Researcher: The target is DNA primase from Alphaproteobacteria: MTQSCASTLTRSLLGPDIFGAVNAAALPRLETLCRTWAPGGVTRGAEYLALNPTRNDRSIGSFCVNLRTGRWADFATGDAGGDPIALYAYLHGLKQIDAARRLALELGVAT

The starting antibody Fv, numbered sequentially along each chain, is: VH: QVQLVQSGAEVKKPGSSVKVSCKASGGTSRHYKISWVRQAPGQGLEYLGWIFNLDDLTKYNEKFKGRVTITADKSTSTAYMELSSLRSEDTAVYYCAREEYDFDDLDWKNDYWGQGTMVTVSS VL: DVVMTQSPLSLPVTLGQPASISCRSSQSLVNFNGISRLYWFQQRPGQSPRRLIYKASDRDSGVPDRFSGSGSGTDFTLKISRVEAEDVGVYYCMQNRRNPYTFGQGTKLEIK

Predicted complex (target, then binder):
Amino acid sequence: MTQSCASTLTRSLLGPDIFGAVNAAALPRLETLCRTWAPGGVTRGAEYLALNPTRNDRSIGSFCVNLRTGRWADFATGDAGGDPIALYAYLHGLKQIDAARRLALELGVAT
Amino acid sequence: QVQLVQSGAEVKKPGSSVKVSCKASGGTSRHYKISWVRQAPGQGLEYLGWIFNLDDLTKYNEKFKGRVTITADKSTSTAYMELSSLRSEDTAVYYCAREEYDFDDLDWKNDYWGQGTMVTVSS
Amino acid sequence: DVVMTQSPLSLPVTLGQPASISCRSSQSLVNFNGISRLYWFQQRPGQSPRRLIYKASDRDSGVPDRFSGSGSGTDFTLKISRVEAEDVGVYYCMQNRRNPYTFGQGTKLEIK
Repeated sequence: MTQSCASTLTRSLLGPDIFGAVNAAALPRLETLCRTWAPGGVTRGAEYLALNPTRNDRSIGSFCVNLRTGRWADFATGDAGGDPIALYAYLHGLKQIDAARRLALELGVAT
Repeated sequence: QVQLVQSGAEVKKPGSSVKVSCKASGGTSRHYKISWVRQAPGQGLEYLGWIFNLDDLTKYNEKFKGRVTITADKSTSTAYMELSSLRSEDTAVYYCAREEYDFDDLDWKNDYWGQGTMVTVSS
Repeated sequence: DVVMTQSPLSLPVTLGQPASISCRSSQSLVNFNGISRLYWFQQRPGQSPRRLIYKASDRDSGVPDRFSGSGSGTDFTLKISRVEAEDVGVYYCMQNRRNPYTFGQGTKLEIK
């Protein structure tokens, strides 16, 4: 039995803004996500401060995630990003599109 | 609108230590670092190290092999740089600089510099 | 350490004419997000340094638009479209991609 049907055109633009949708879904849960990804941190106001799991980090303070905006920085290394997808990509060593897809699955966001 | 004022010029003998202060006035950022940079007479700029305010994380230029100690006293808004085992080649103007992090820009923004402190090492 | 190499080291220029300063790093300065971690500083005679450019191309607040930075990775350029008398001084590139942070040798800009 052979399948000869090739998709001639994928006109349905696959989720017109996967980045926007995933980032919007992540923000209200961002503290919980950060405690999973970088455990043992402390929340101070709108900021989550933690050891950076991508390096041999020994003190809390230099790796910072703003829980309202999703912006984050590691002040020791100069690494930074503007949203939860960038954070996920950074923490897991992924390209941003792959991070968006994986985070979409984790959050139950249709893509 | 941050001003950095450094301690005055010092004349030191070889083998001694110097401690330069850098006092900030103004500044409301929660995320800032204080850097120390020196400039020997007629020479370029040389980075010594920095301290980050939240966790006092320091990074040093290994050229100085533990002769440099950078500290901060948050109660007085003052950072310090101590250089030990002074040599004549440590004669330089020592600058502090403050940079404040901008999460919208994802970089250090609006750097501020002290006036410099001349340290002369001579026998 | 990352070595920063500037050229020229001395740059005499006629008032109102453009000036261009090159900076090359021994390693790529690109971070995780594709941003080059390269600053340009100006030091006027007898003054402390002042940052002009960050992220290779972004002007600091209060820096005139005749100053522009360009480049990525290892090769960077500072341009002054029309040199003014107040531009006299020494210009340094600096990298903050890797510790220790390192400066170029400096380029002395003079009015001829």

Modeller: All structures and binding effects here are computed predictions, presumably reasonable guesses but not measurements.

Researcher: The first trial makes H to Y at heavy position 31 and S to T at light position 36. The histidine hydrogen-bonds to target E47 and touches F75; the serine has no lasting contact. What's this likely to do to binding?

Modeller: Likely diminish it, so the starting design remains our template. The tyrosine keeps both contacts and adds packing against target E47 and C64, while the threonine stays unengaged. The contacts don't explain the loss.

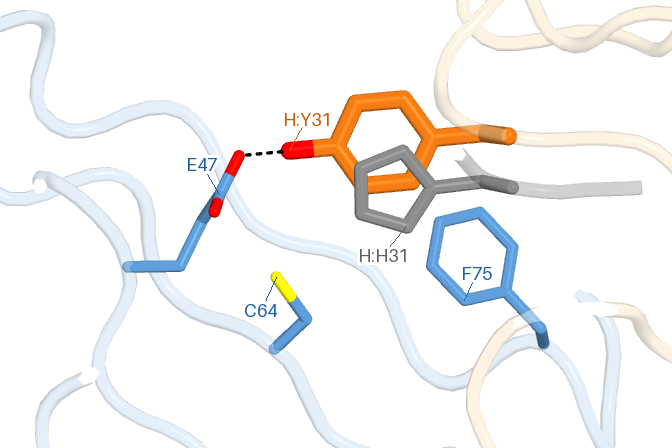
H to Y at heavy position 31, with the old side chain gray, the new orange, and target E47, C64 and F75 blue. In every panel, a dashed line is a polar contact in that particular model; some don't hold up in repeat predictions, and the text doesn't count them.

Researcher: Next come F to P at heavy position 52, L to A at heavy 106 and N to S at light 33. The originals respectively meet target S62 and F75, A80 and G81, and the A80 backbone. Does this tend to improve or spoil binding?

Modeller: It's predicted to spoil it badly, leaving no reliable placement. Trimming two hydrophobic side chains may remove essential packing.

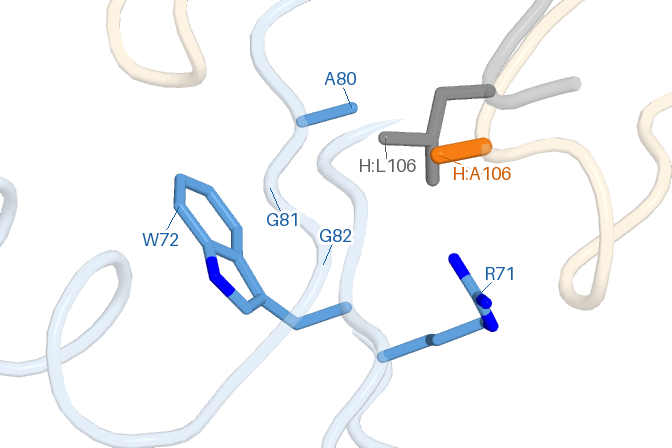
L to A at heavy position 106, with target A80 and G81.

Researcher: Are R to N at heavy position 30, Y to I at heavy 101 and L to N at heavy 106 harmful or helpful? Arginine salt-bridges target E47, tyrosine covers A73 and F75, and leucine touches A80 and G81.

Modeller: Very harmful, by prediction. The arrangement becomes uncertain, and no single substitution can be blamed.

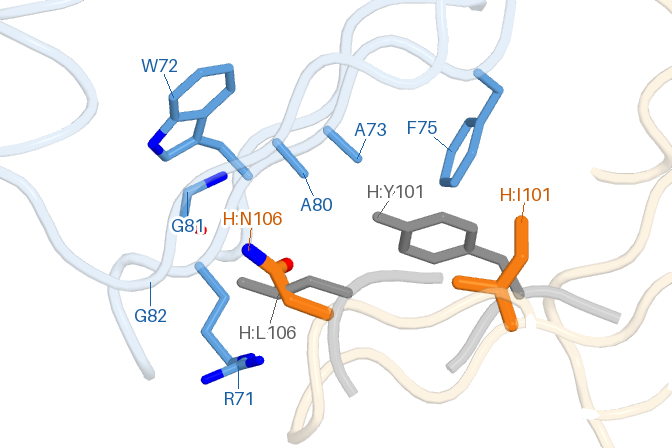
L to N at heavy position 106 and Y to I at heavy 101, with target A73, F75 and G81.

Researcher: What are L to I at heavy position 106 and R to E at light 37 likely to do? Leucine rests against target A80 and G81; arginine grazes G78.

Modeller: Likely diminish binding sharply, with no dependable docking. Altered branching or the reversed charge could be responsible.

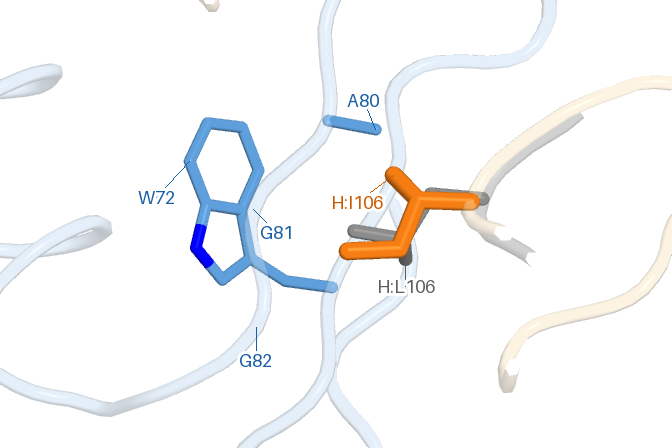
L to I at heavy position 106, with target W72, A80 and G81.

Researcher: Do Y to L at heavy position 101 and R to W at light 97 improve or spoil binding? Tyrosine lies against target A73 and F75; arginine just brushes T77.

Modeller: They're expected to spoil it severely, and the fit is unresolved. Perhaps the tyrosine ring is needed, or tryptophan is too bulky.

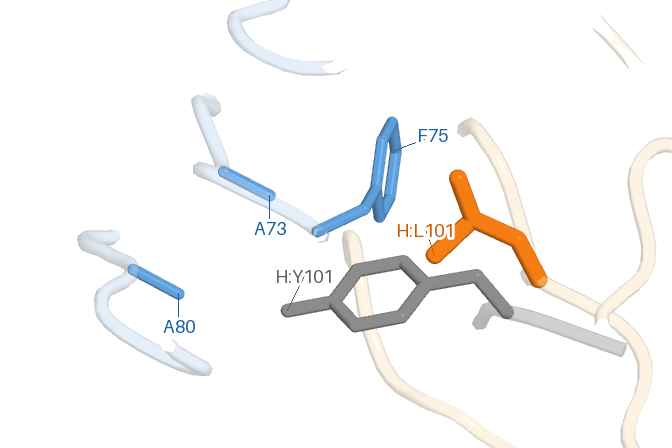
Y to L at heavy position 101, overlaid on the earlier pose, with target A73 and F75.

Researcher: Are D to Y at heavy position 55 and N to Y at light 33 harmful or helpful? Aspartate touches target G61 and hydrogen-bonds to S59 and the S62 backbone; asparagine bonds to the A80 backbone.

Modeller: Predicted harmful. Heavy Y55 leans on target L49 and G61, while light Y33 meets target G81 and bonds to the G82 backbone. That may not repay the lost hydrogen bonds.

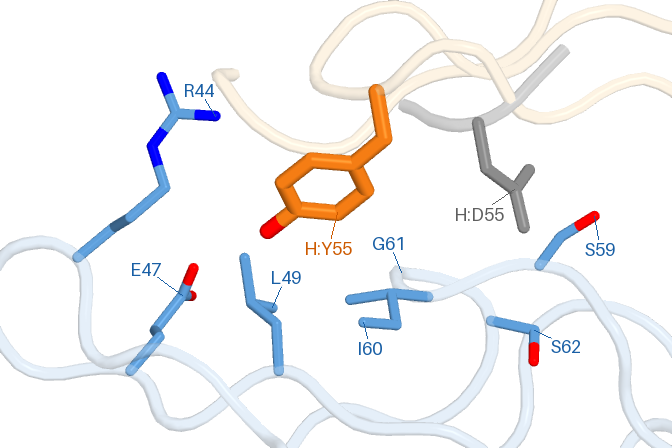
D to Y at heavy position 55, with target L49, S59, G61 and S62.

Researcher: What are L to Y at heavy position 106 and F to G at light 32 likely to do? Leucine contacts target A80 and G81; phenylalanine contacts W72, A89 and Y90.

Modeller: Likely diminish binding greatly. No trustworthy complex emerges. Glycine removes an aromatic contact, and tyrosine may crowd the target loop.

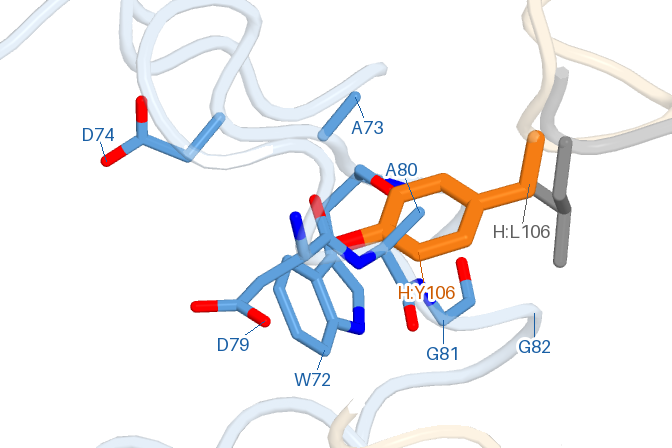
L to Y at heavy position 106, overlaid on the earlier pose, with target A80 and G81.

Researcher: Do R to Y at heavy position 30 and F to M at heavy 103 improve or spoil binding? Arginine pairs with target E47; phenylalanine touches C64, R71, W72, A73 and F75.

Modeller: They're predicted to improve it, and both enter the template. Tyrosine lies against target R44 and hydrogen-bonds to it, while methionine retains C64, W72 and F75. Its flexibility may suit that patch better than a rigid ring, though either substitution could carry the gain.

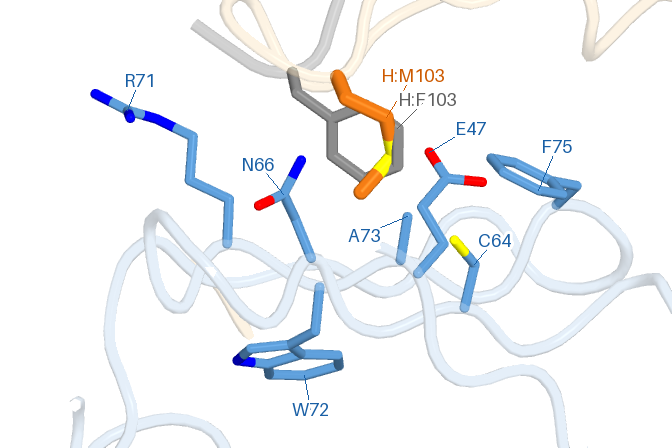
F to M at heavy position 103, with target C64, W72 and F75.

Researcher: Are L to Y at heavy position 57 and N to L at light 31 harmful or helpful? Leucine touches target A76; asparagine hydrogen-bonds to the G78 backbone.

Modeller: Harmful, as modelled. Heavy Y57 still meets target A76, and light L31 rests on target D79. Losing the backbone bond may matter, since leucine's side chain cannot form one.

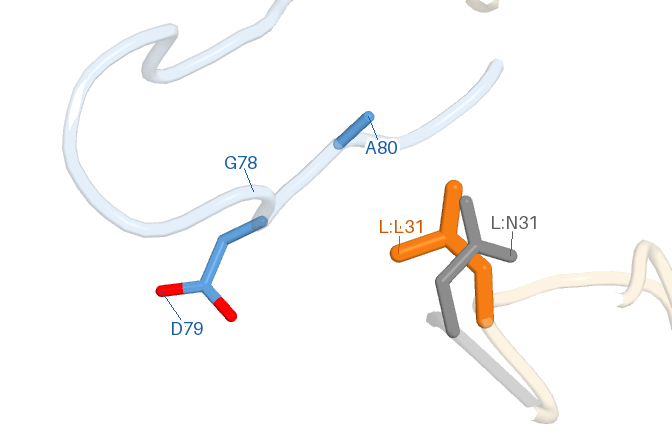
N to L at light position 31, the old binder overlaid on the new pose, with target G78 and D79.

Researcher: What are Y to R at heavy position 30 and Y to F at heavy 101 likely to do? The former tyrosine engages target R44, the latter A73 and F75.

Modeller: Likely diminish binding. Arginine regains its salt bridge with target E47, and phenylalanine preserves the packing. The cost may lie in leaving target R44 or losing the hydroxyl at heavy 101.

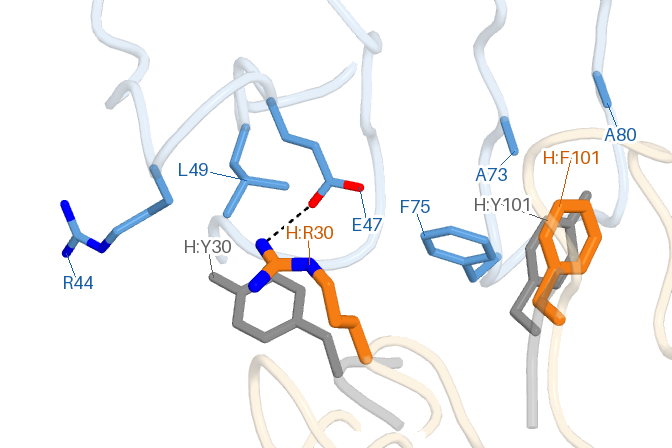
Y to R at heavy position 30 and Y to F at heavy 101, with target R44, E47 and F75.

Researcher: Now take H to Y at heavy position 31, D to N at heavy 55 and N to D at light 33. Histidine contacts target E47 and F75; aspartate S59, G61 and S62; asparagine A80. Does this improve or spoil binding?

Modeller: It's expected to improve it, and all three join the template. Heavy Y31 adds packing against target E47, and heavy N55 hydrogen-bonds to target S62. Light D33 pairs backbone to backbone with target A80 and touches G81. That same tyrosine featured in an earlier loss, so its companions or the changed template probably matter.

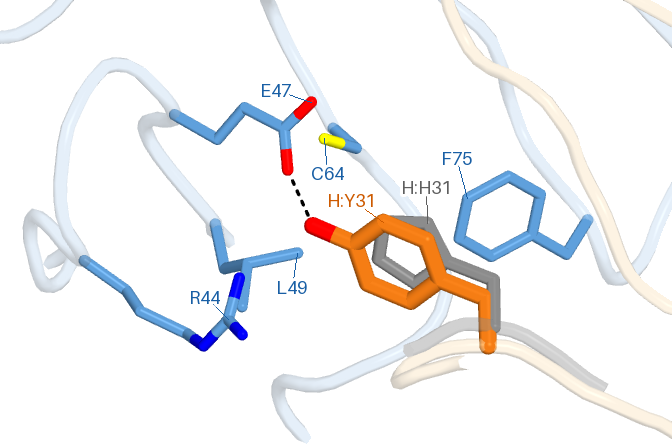
H to Y at heavy position 31, with target E47 and F75.

Researcher: Are K to E at heavy position 59, F to V at light 32 and D to T at light 33 harmful or helpful? Lysine touches target A76; phenylalanine W72, D79, A80, Y90 and Q96; aspartate A80 and G81.

Modeller: Predicted to be very harmful. The binder shifts, glutamate nears target D57, valine loses W72, and threonine scarcely reaches A80. Charge repulsion and lost aromatic packing are both plausible causes.

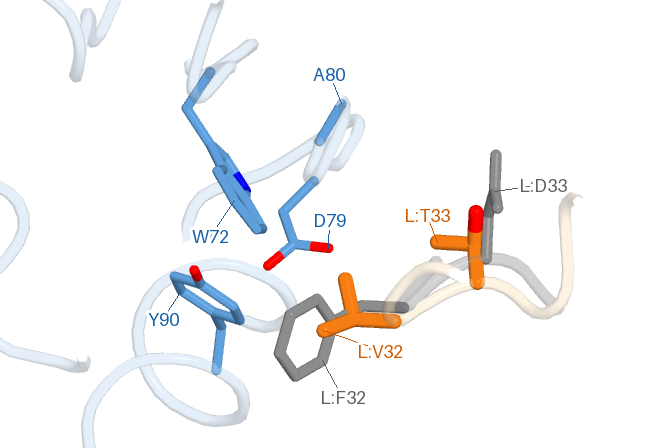
F to V at light position 32 and D to T at light 33, the old binder overlaid on the new pose, with target W72, A80 and Y90.

Researcher: What are Y to R at heavy position 30 and M to F at heavy 103 likely to do? Tyrosine touches target R44; methionine E47, C64, W72, A73 and F75.

Modeller: Likely diminish binding, although arginine salt-bridges target E47 and phenylalanine reaches N66 and R71. Added contacts apparently needn't mean a better fit.

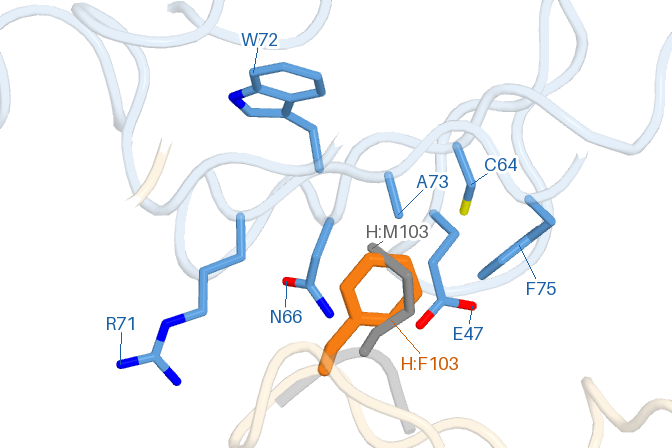
M to F at heavy position 103, with target C64, R71 and W72.

Researcher: Do N to T at light position 31 and D to I at light 33 improve or spoil binding? Asparagine hydrogen-bonds to the target backbone at G78 and A80; aspartate's backbone pairs with A80.

Modeller: They're predicted to spoil it. Threonine only skims target G78, and isoleucine touches A80 and G81 without bonding. The lost hydrogen bonds probably contribute.

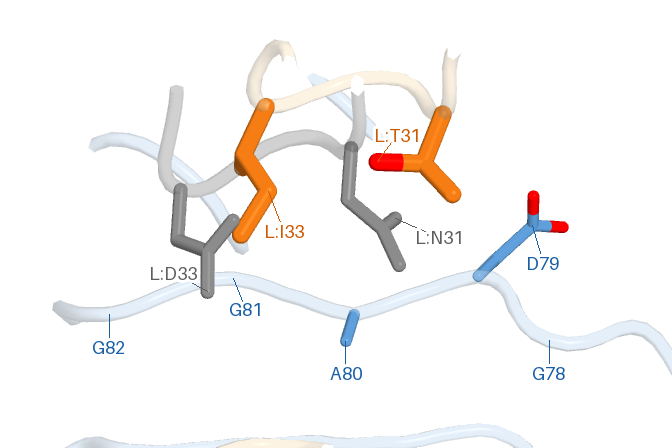
N to T at light position 31 and D to I at light 33, with target G78, A80 and G81.

Researcher: Are L to P at heavy position 57, Y to H at heavy 101 and D to R at light 33 harmful or helpful? Leucine meets target A76; tyrosine A73 and F75; aspartate A80 and G81.

Modeller: Very harmful, by prediction, with placement too uncertain to read contacts. Proline could distort its loop, or either other substitution could disrupt packing.

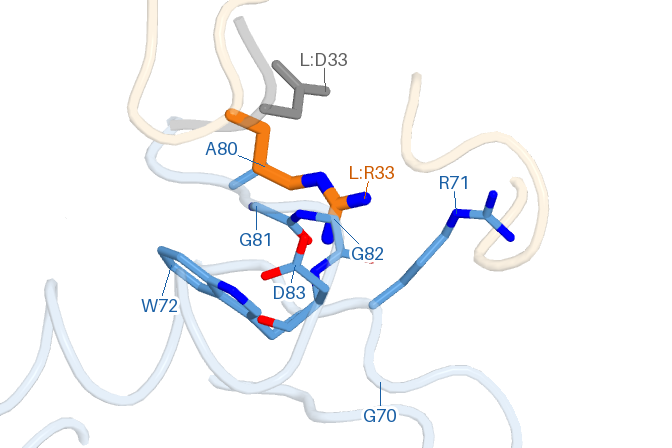
D to R at light position 33, overlaid on the earlier pose, with target R71, A80 and G81.

Researcher: What are L to N at heavy position 54 and E to L at heavy 99 likely to do? Leucine touches target G61; glutamate has no persistent target contact.

Modeller: Likely enhance binding, so the template takes both. Asparagine stays against target G61 and adds a hydrogen bond to its backbone, which glycine leaves accessible. Heavy L99 remains unengaged but might help indirectly.

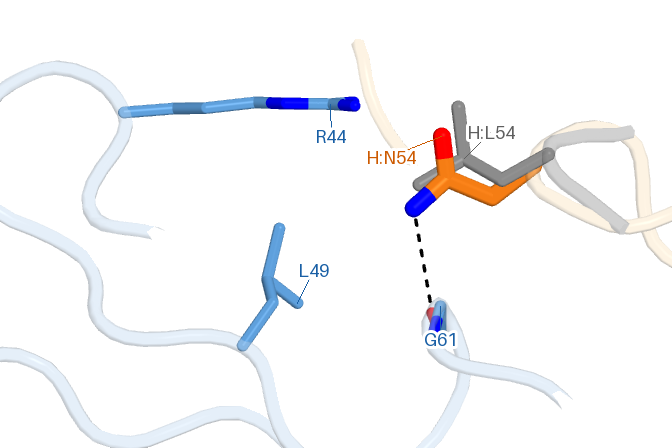
L to N at heavy position 54, with target R44, L49 and G61.

Researcher: Do N to L at heavy position 54 and M to F at heavy 103 improve or spoil binding? Asparagine bonds to target G61; methionine covers C64, W72, A73 and F75.

Modeller: They're expected to spoil it badly. Leucine hardly reaches target G61, while phenylalanine gains N66 and R71 but loses A73. The missing G61 bond and the stiffer ring may both count.

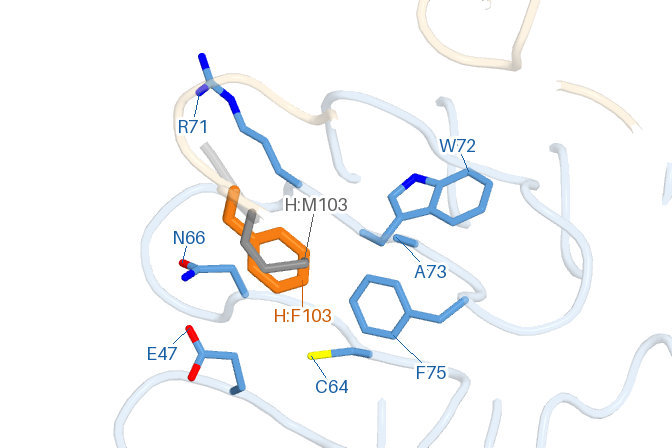
M to F at heavy position 103, with target N66, R71 and A73.

Researcher: Which design comes out best?

Modeller: The template from trial 16, predicted to bind far better than the start. It carries heavy Y30, Y31, N54, N55, L99 and M103, plus light D33: VH: QVQLVQSGAEVKKPGSSVKVSCKASGGTSYYYKISWVRQAPGQGLEYLGWIFNNNDLTKYNEKFKGRVTITADKSTSTAYMELSSLRSEDTAVYYCARLEYDMDDLDWKNDYWGQGTMVTVSS VL: DVVMTQSPLSLPVTLGQPASISCRSSQSLVNFDGISRLYWFQQRPGQSPRRLIYKASDRDSGVPDRFSGSGSGTDFTLKISRVEAEDVGVYYCMQNRRNPYTFGQGTKLEIK

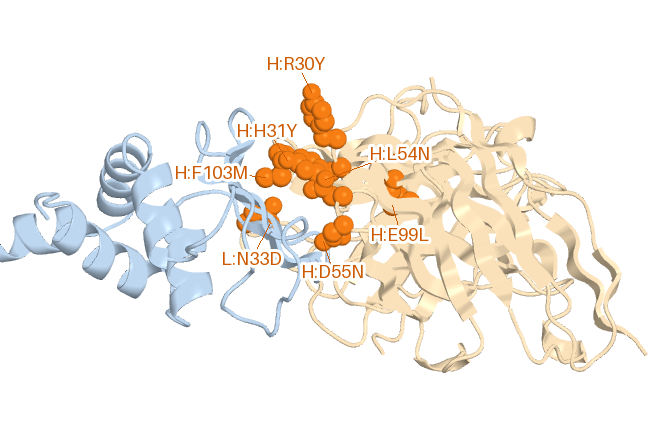
The final complex, target pale blue and binder pale orange, with side chains that differ from the start as orange spheres.

Researcher: What does this target want from a binder?

Modeller: The predictions favor aromatic cover for target F75 from heavy Y31, F52, Y101 and W108, with flexible heavy M103 against target C64 and W72, and light F32 against target W72 and Y90. They also favor small polar residues along the target's loops: heavy N54 and N55 at target G61 and S62, and light N31 and D33 along target G78 to G81.

Avoid restoring arginine at heavy 30 or phenylalanine at heavy 103, and be wary of replacing heavy Y101, heavy L106, light N31 or light F32. Every such trial fares worse, though always with other substitutions alongside.